# Varying a minibinder against a Bacteroidales head decoration protein

A methionine sits in a glycine-rich loop of the head decoration protein from Bacteroidales, offering a flexible, nonpolar side chain to a 90-residue helical minibinder. All structures and outcomes described here are computed predictions, not measurements.

Target sequence: MKRYTTTPAGAAEPIRIEQVFAEKPGGGLVEDPGFDVPETTAVYAKGNGKYAVIKAYRLAAAVAKADTTLKIAKGSGIAVGDVLAFGKKGVACTAIDTSAADSDKVTVTMGVDIPAGSVLYQAKAESADAAVPVGTPVYVTGNALAGGMGEQPLRLVNGANLRKETACMGDDIAGQMKNITLV

Starting binder: DNYGAELTPREIRDYLREFYDNYLKKNYPEYFSKEVIRELFRRALMEYFRNKGLTARGFIRVVEEFFREKMGDEKYRKVLEEFLRFLERQ

Here is the predicted structure of the unmutated complex.
Amino acid sequence: MKRYTTTPAGAAEPIRIEQVFAEKPGGGLVEDPGFDVPETTAVYAKGNGKYAVIKAYRLAAAVAKADTTLKIAKGSGIAVGDVLAFGKKGVACTAIDTSAADSDKVTVTMGVDIPAGSVLYQAKAESADAAVPVGTPVYVTGNALAGGMGEQPLRLVNGANLRKETACMGDDIAGQMKNITLV
Amino acid sequence: DNYGAELTPREIRDYLREFYDNYLKKNYPEYFSKEVIRELFRRALMEYFRNKGLTARGFIRVVEEFFREKMGDEKYRKVLEEFLRFLERQ
């Protein structure tokens, strides 16, 4: 039997989780955001035992405060109108160019300097100094969500050491969860 | 080994989606829809979680049980044979 070659785990997918200490027994139902979601993505409670993802936008390059565009890693699920936030600053994107093979170019003026490799989060609303995530992070995904198949059960982790270079969150999100550490 | 090889959730989705789009949608629309394929995916994912993984052999078993449930003992065997041929071409 020939298969689609999705490389075995660990060969094509980066290692994102160093250790898991605690997880929700039986996992939880996560809404399908319509795109593939890697493990270590933060989720918030929607009610009735269901969860939704907080999008993460890993910068491909540093951002200067005057920049009117920025580049992020592929696969973020970014859409026009998403509010990208770093710290307490959240700004809505107005255009997206996906033509490059290794990154997406986003039209947004963050108005602050942001180091390369930083991971911006999906915020509830634009703000100059009080941005918050689209929902309160309570777990991180312990396995990948395969987009386009409707809501699905995922492992939900609330205690872990995550690899800083590959985790689908930055300090803004990890710092809101007591037992999640970027290492 | 091919039947002992572990599948990821993305591979499971892609196999089910492709088989639906290329075969089930046209040939058995009275039994299968996108919503029904999502249910099959969810069952495969539950086995994945229960067993901390899912081999190709385990995936085929889930699919066989599901086809038998949806189509009954007489019709499911042909569809399962087509699914196995489909997997062999992948």

At the start, binder residues R13, R38 and F41 surround that methionine, target M149. Each mutant is compared with the parent, meaning the best design so far. Mutations always refer to the binder.

## 1. R13Y and R89Q

The predicted binding call for R13Y with R89Q is a loss. In the parent, R13 forms a salt bridge with target D36, hydrogen-bonds to the G147 backbone and rests against A146 and M149. Binder R89 has no stable contact. The mutant cannot be placed reliably, plausibly because tyrosine cannot replace the charge pair.

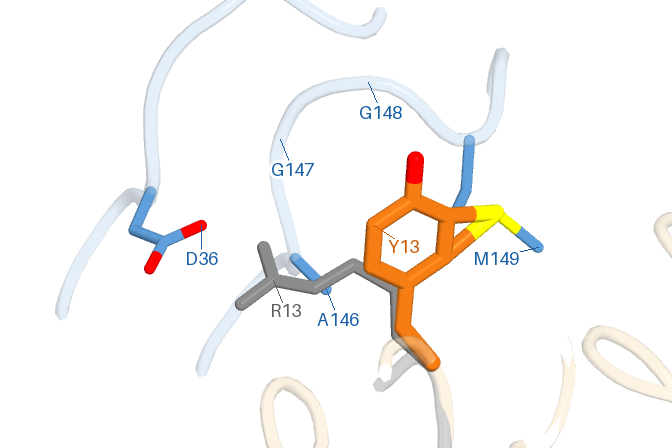
R13Y beside target D36, G147 and M149, with the old side chain gray, the new one orange and target residues blue. These views use one predicted model apiece and draw its polar contacts as dashes; the text goes by what most predictions agree on, which may be fewer bonds.

## 2. Y15L, N22K and F41Y

With Y15L, N22K and F41Y, the binder is predicted to bind about as avidly as the parent, which stays. Y41 keeps target M149 and Q152, trading the A146 contact for a hydrogen bond to Q152. Neither L15 nor K22 steadily engages the target.

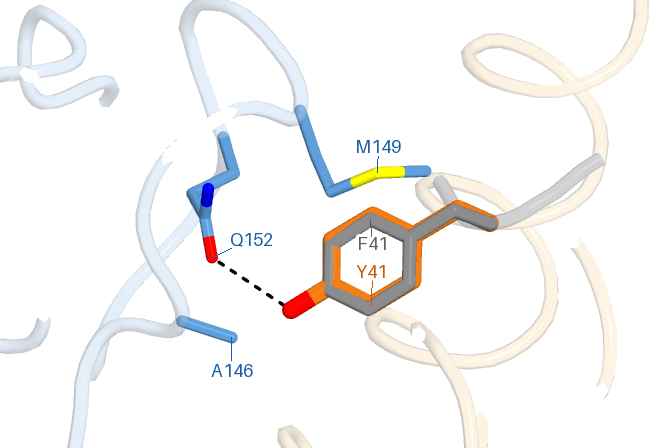
F41Y with target A146, M149 and Q152.

## 3. F41N and L87E

Given F41N and L87E, the model expects greatly diminished binding. Polar groups replace the nonpolar side chains that cover target A146, M149 and Q152 (from F41) and target M1 (from L87). No dependable pose emerges, and either mutation could be responsible.

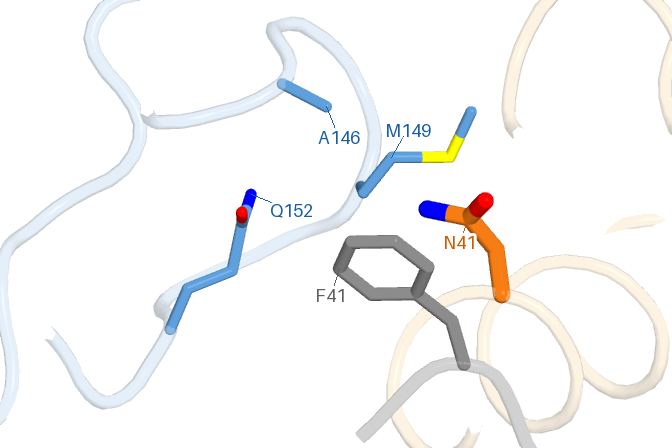
F41N near target A146, M149 and Q152.

## 4. A5I, Y15F and I37Y

The computed call for A5I, Y15F and I37Y is a large loss. In the parent, A5 has no lasting contact, Y15 grazes target K2, R3 and Y4, and I37 brushes target M149. The mutant's placement is uncertain, and these light contacts do not explain the drop.

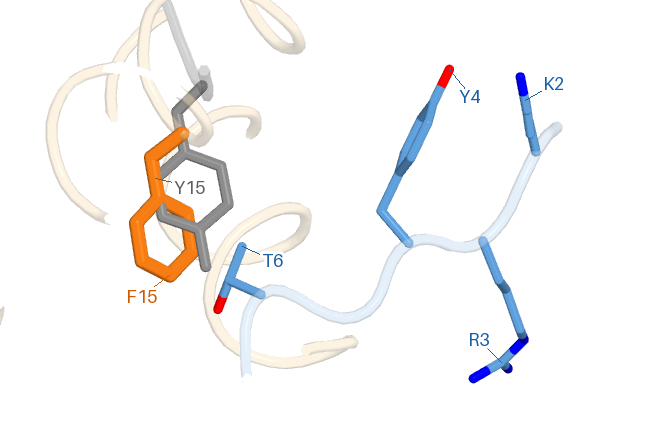
Y15F with target K2, R3, Y4 and T6.

## 5. F49D

The F49D binder is expected to bind less avidly than the parent. F49 lies against target strand residues P153 and L154, whereas the mutant has no convincing pose. Aspartate is costly to strip of water and probably suits this nonpolar patch poorly.

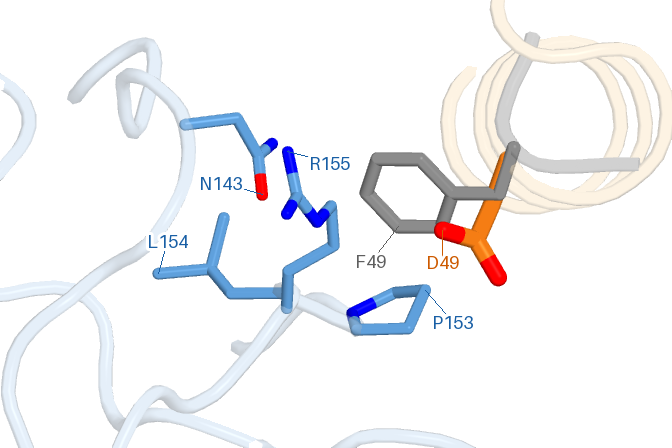
F49D beside target P153, L154 and R155.

## 6. R17M, R38K and K52Y

Given R17M, R38K and K52Y, the model expects improved binding, and this mutant becomes the parent. M17 settles against target M149, which R17 only skims, and K38 keeps its position's contact there. Y52 adds packing against target R155. Elsewhere, binder Y48 gains target N143, while binder R10 loses its salt bridge to target D36. Added packing may explain the gain, though no single mutation can be credited.

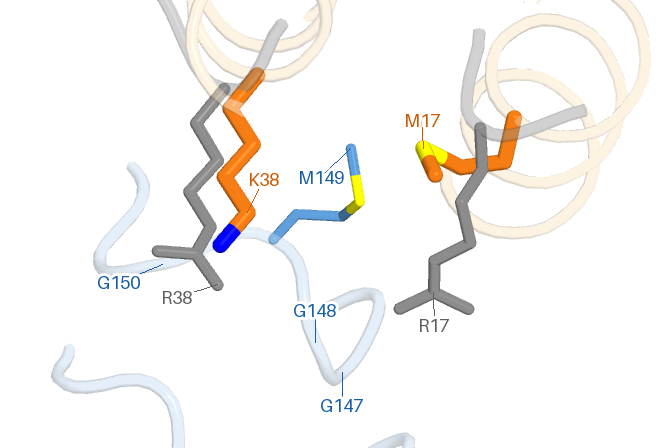
R38K and R17M around target G147, G148, M149 and G150.

## 7. P9I and L45I

The predicted call for P9I with L45I is a gain, so both carry forward. I9 presses against target N143 and A146, which proline only brushes, and position 45 shifts from target Q152 to P153. Binder R10 regains its salt bridge, F49 gains a backbone hydrogen bond with target R155, and I60 meets target Y4. The two mutations' contributions are not separated here.

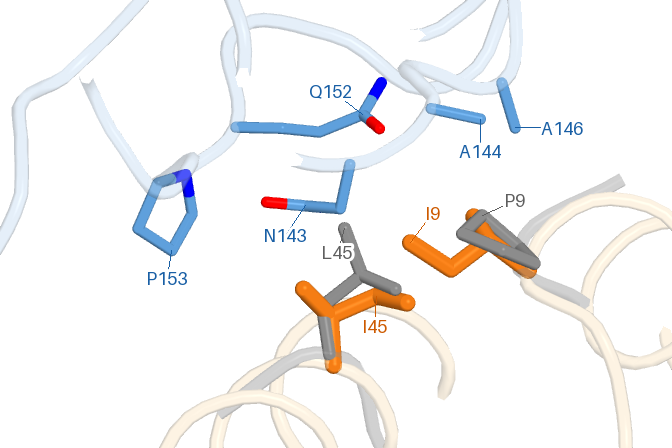
P9I and L45I with target N143, A146, Q152 and P153.

## 8. N2H, R13Y and Q90E

With N2H, R13Y and Q90E, the binder is predicted to bind far less avidly than the parent. No reliable pose results. N2 and Q90 have little or no contact beforehand, so suspicion again falls on losing R13's bonds to target D36 and G147, although R13Y is not tested alone.

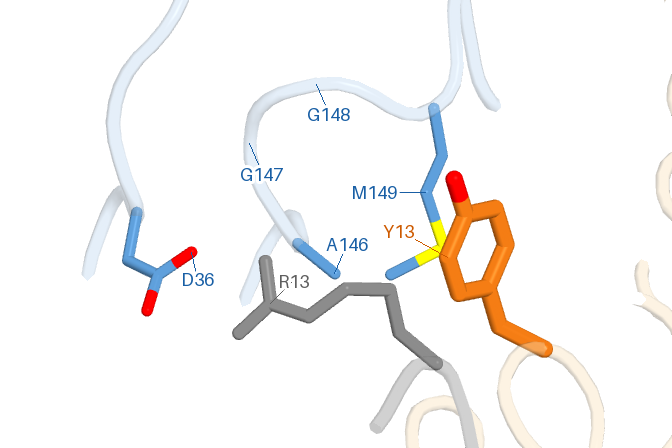
R13Y near target D36, A146, G147 and M149.

## 9. Y48F

Given Y48F, the model expects essentially unaltered binding, and the parent stays. Either ring only grazes target R155, suggesting that the hydroxyl matters little. Binder E88 gains target M1, while binder Y3 and I60 lose target Y4.

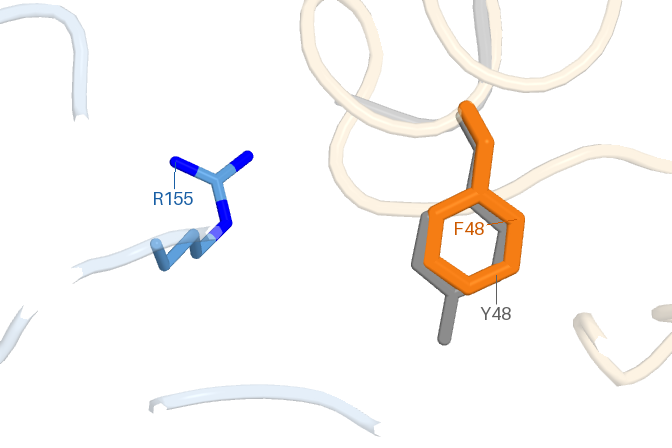
Y48F beside target R155.

## 10. E88N

The computed call for E88N is no real change, so it is not kept. A glancing contact with target Y4 gives way to equally faint ones with K2 and R3, and binder Y15 picks up target Y4.

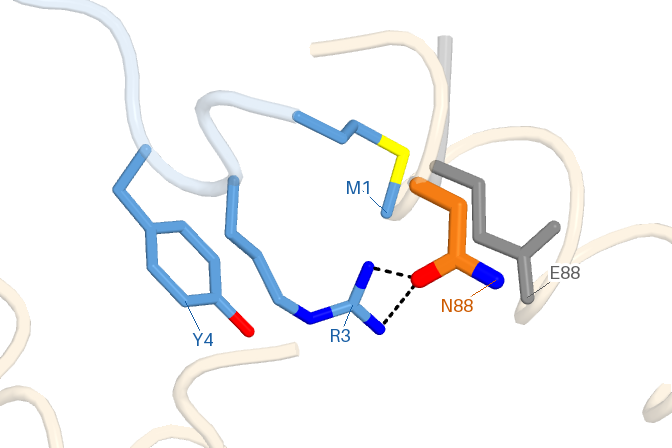
E88N with target M1, R3 and Y4.

## 11. F49V

The F49V binder is predicted to bind more avidly than the parent, and replaces it. F49 contacts target G26, G27, L154 and R155, whereas V49 sits on P153 and L154. Binder E11 gains a hydrogen bond to target T7, while Y3 and I60 lose target Y4. Unlike aspartate, valine keeps the position nonpolar, and its compact shape may fit the strand better than a ring does.

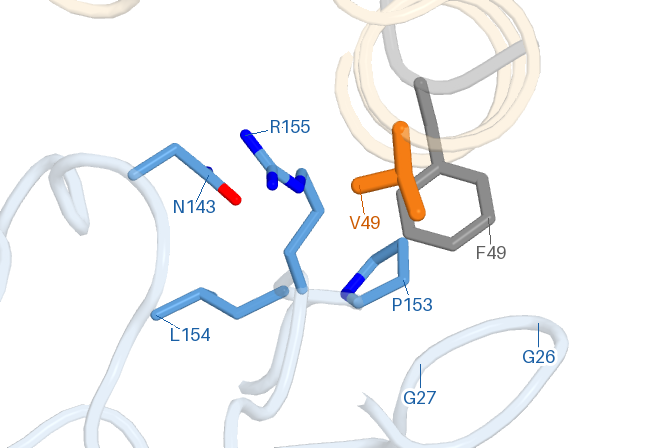
F49V among target G26, G27, P153, L154 and R155.

## 12. M17V and E88Y

Given M17V and E88Y, the model expects much the same binding, and neither is kept. V17 still meets target M149, suggesting that a smaller nonpolar group suffices. Y88 firms up a faint contact with target M1, while binder E11 loses its hydrogen bond.

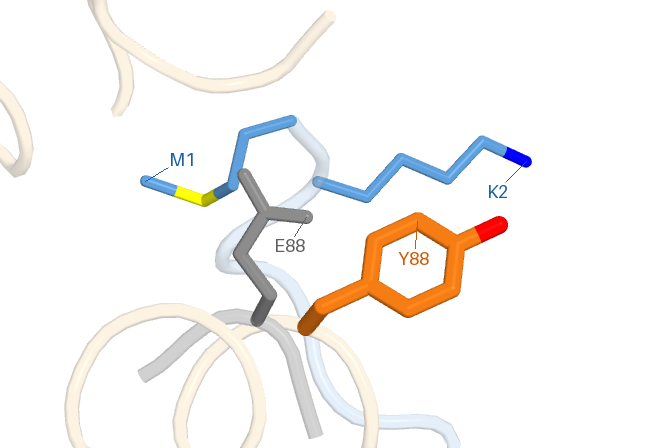
E88Y beside target M1 and K2.

## 13. K38R, F41P and Y52R

The predicted call for K38R, F41P and Y52R is a large loss. Position 38 lets go of target M149, while P41 keeps M149 but loses A146 and Q152. R52 forms a salt bridge with target E23, close to the like charge of R155. Binder I45 and E11 also lose contacts. Proline lacks the backbone NH that a helix uses, so distortion of helix 2 is a plausible cause.

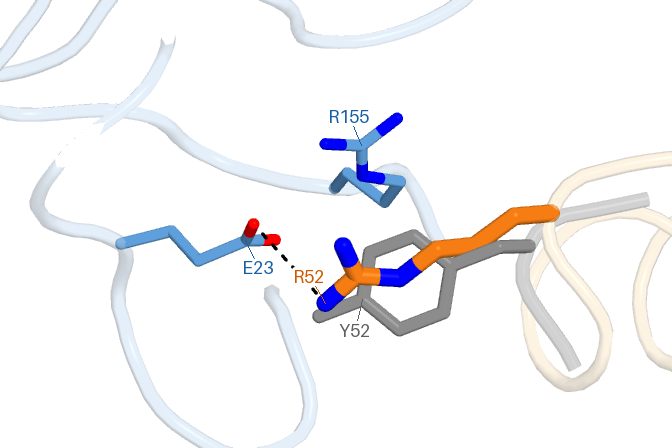
Y52R with target E23 and R155.

## 14. I9P

The I9P binder is expected to bind more avidly than the parent, so the starting proline returns. P9 keeps target A144 but gives up A146. Binder Y3 regains target Y4, and E11 loses its hydrogen bond. These contacts do not clearly explain the gain, but the result hints that L45I drove the improvement in mutant 7.

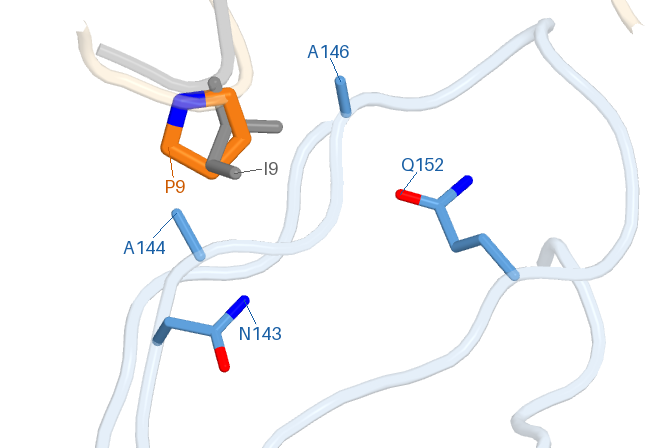
I9P near target N143, A144 and A146.

## 15. N2D

Given N2D, the model expects roughly unaltered binding, and the parent stays. N2 skims target Y4, whereas D2 makes a backbone-to-backbone hydrogen bond with target M1, which needs no particular side chain. Binder Y3 loses target Y4.

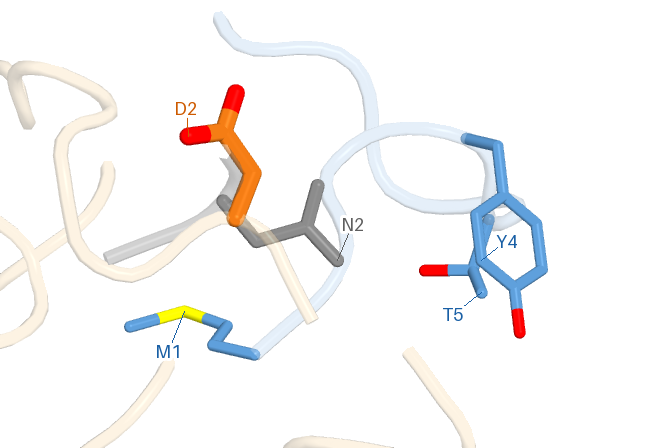
N2D with target M1, Y4 and T5.

## 16. N2Q

The computed call for N2Q is no appreciable change, so it is set aside. The longer amide brushes target K2 instead of Y4, and binder A56 also loses target Y4.

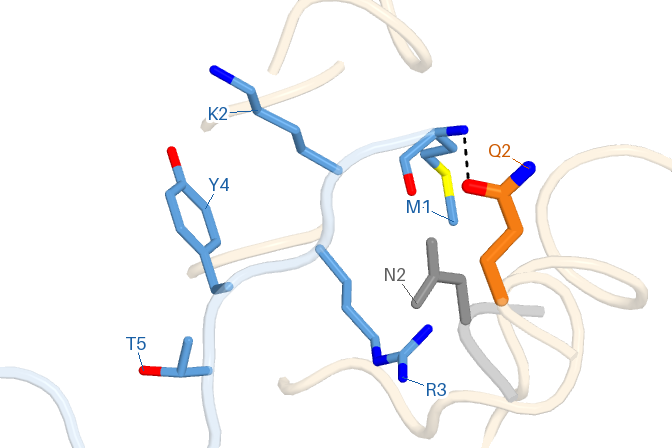
N2Q alongside target residues M1 to T5.

## 17. N2L and E18D

With N2L and E18D, the binder is predicted to bind about as avidly as the parent, which is retained. L2 leans on target K2, and position 18 still has no stable contact. The pose shifts and binder Y3, Y15 and A56 leave target Y4, suggesting that contacts at this terminus are exchangeable.

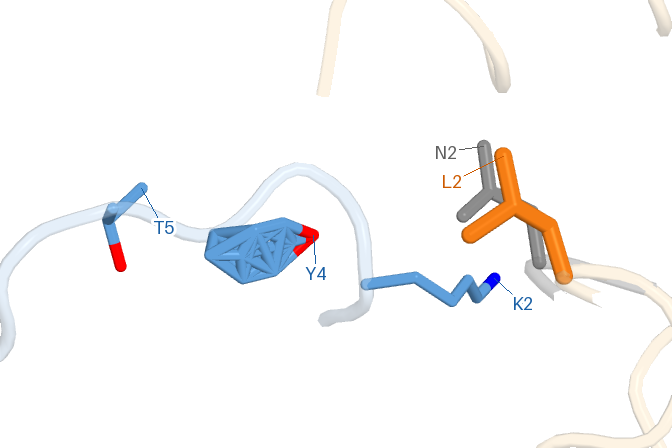
N2L near target K2, Y4 and T5.

## 18. I45M and Y52R

Given I45M and Y52R, the model expects improved binding, and both are kept. M45 retains target P153. R52 turns packing against target E23 into a salt bridge, while still lying against R155 despite their like charges. Binder V49 gains target G26 and R155. The charge pair and added packing may both help, and Y52R now looks an unlikely sole cause of the loss in mutant 13.

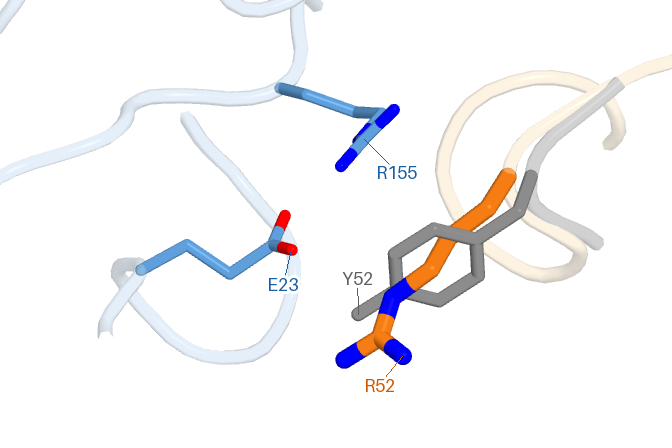
Y52R beside target E23 and R155.

## The resulting design

Mutant 18 is the best overall, with far better predicted binding than the start and a confidently modelled interface. It carries R17M, R38K, L45M, F49V and K52R.

Final binder: DNYGAELTPREIRDYLMEFYDNYLKKNYPEYFSKEVIKELFRRAMMEYVRNRGLTARGFIRVVEEFFREKMGDEKYRKVLEEFLRFLERQ

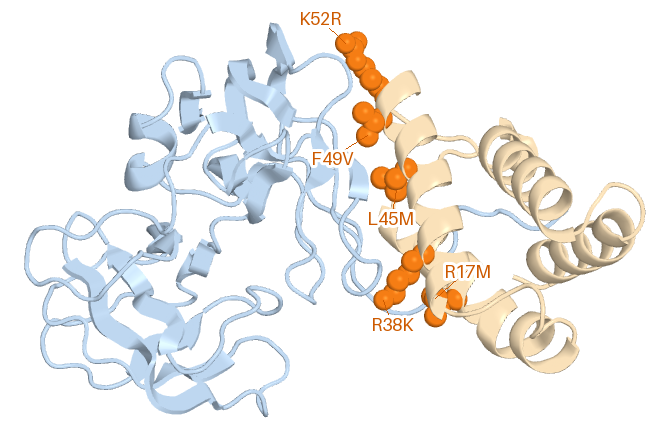
The final complex, with the target pale blue, the binder pale orange and side chains that differ from the start as orange spheres.

## What this target wants

Around target M149, the predictions favor arginine at binder position 13 to pair with target D36, an aromatic ring at 41, and a nonpolar residue at 17, with K38 alongside. On the target's P153–L154 strand, they favor compact valine at binder position 49 and a nonpolar side chain, such as methionine, at 45. Tyrosine or arginine at 52 reaches target E23 and R155, and proline is preferred to isoleucine at 9.

Binder positions 2, 48 and 88 tolerate the substitutions tried. The predictions argue against aspartate at 49 and, on evidence from combined mutations only, against tyrosine at 13, asparagine or proline at 41, and the trio of A5I, Y15F and I37Y.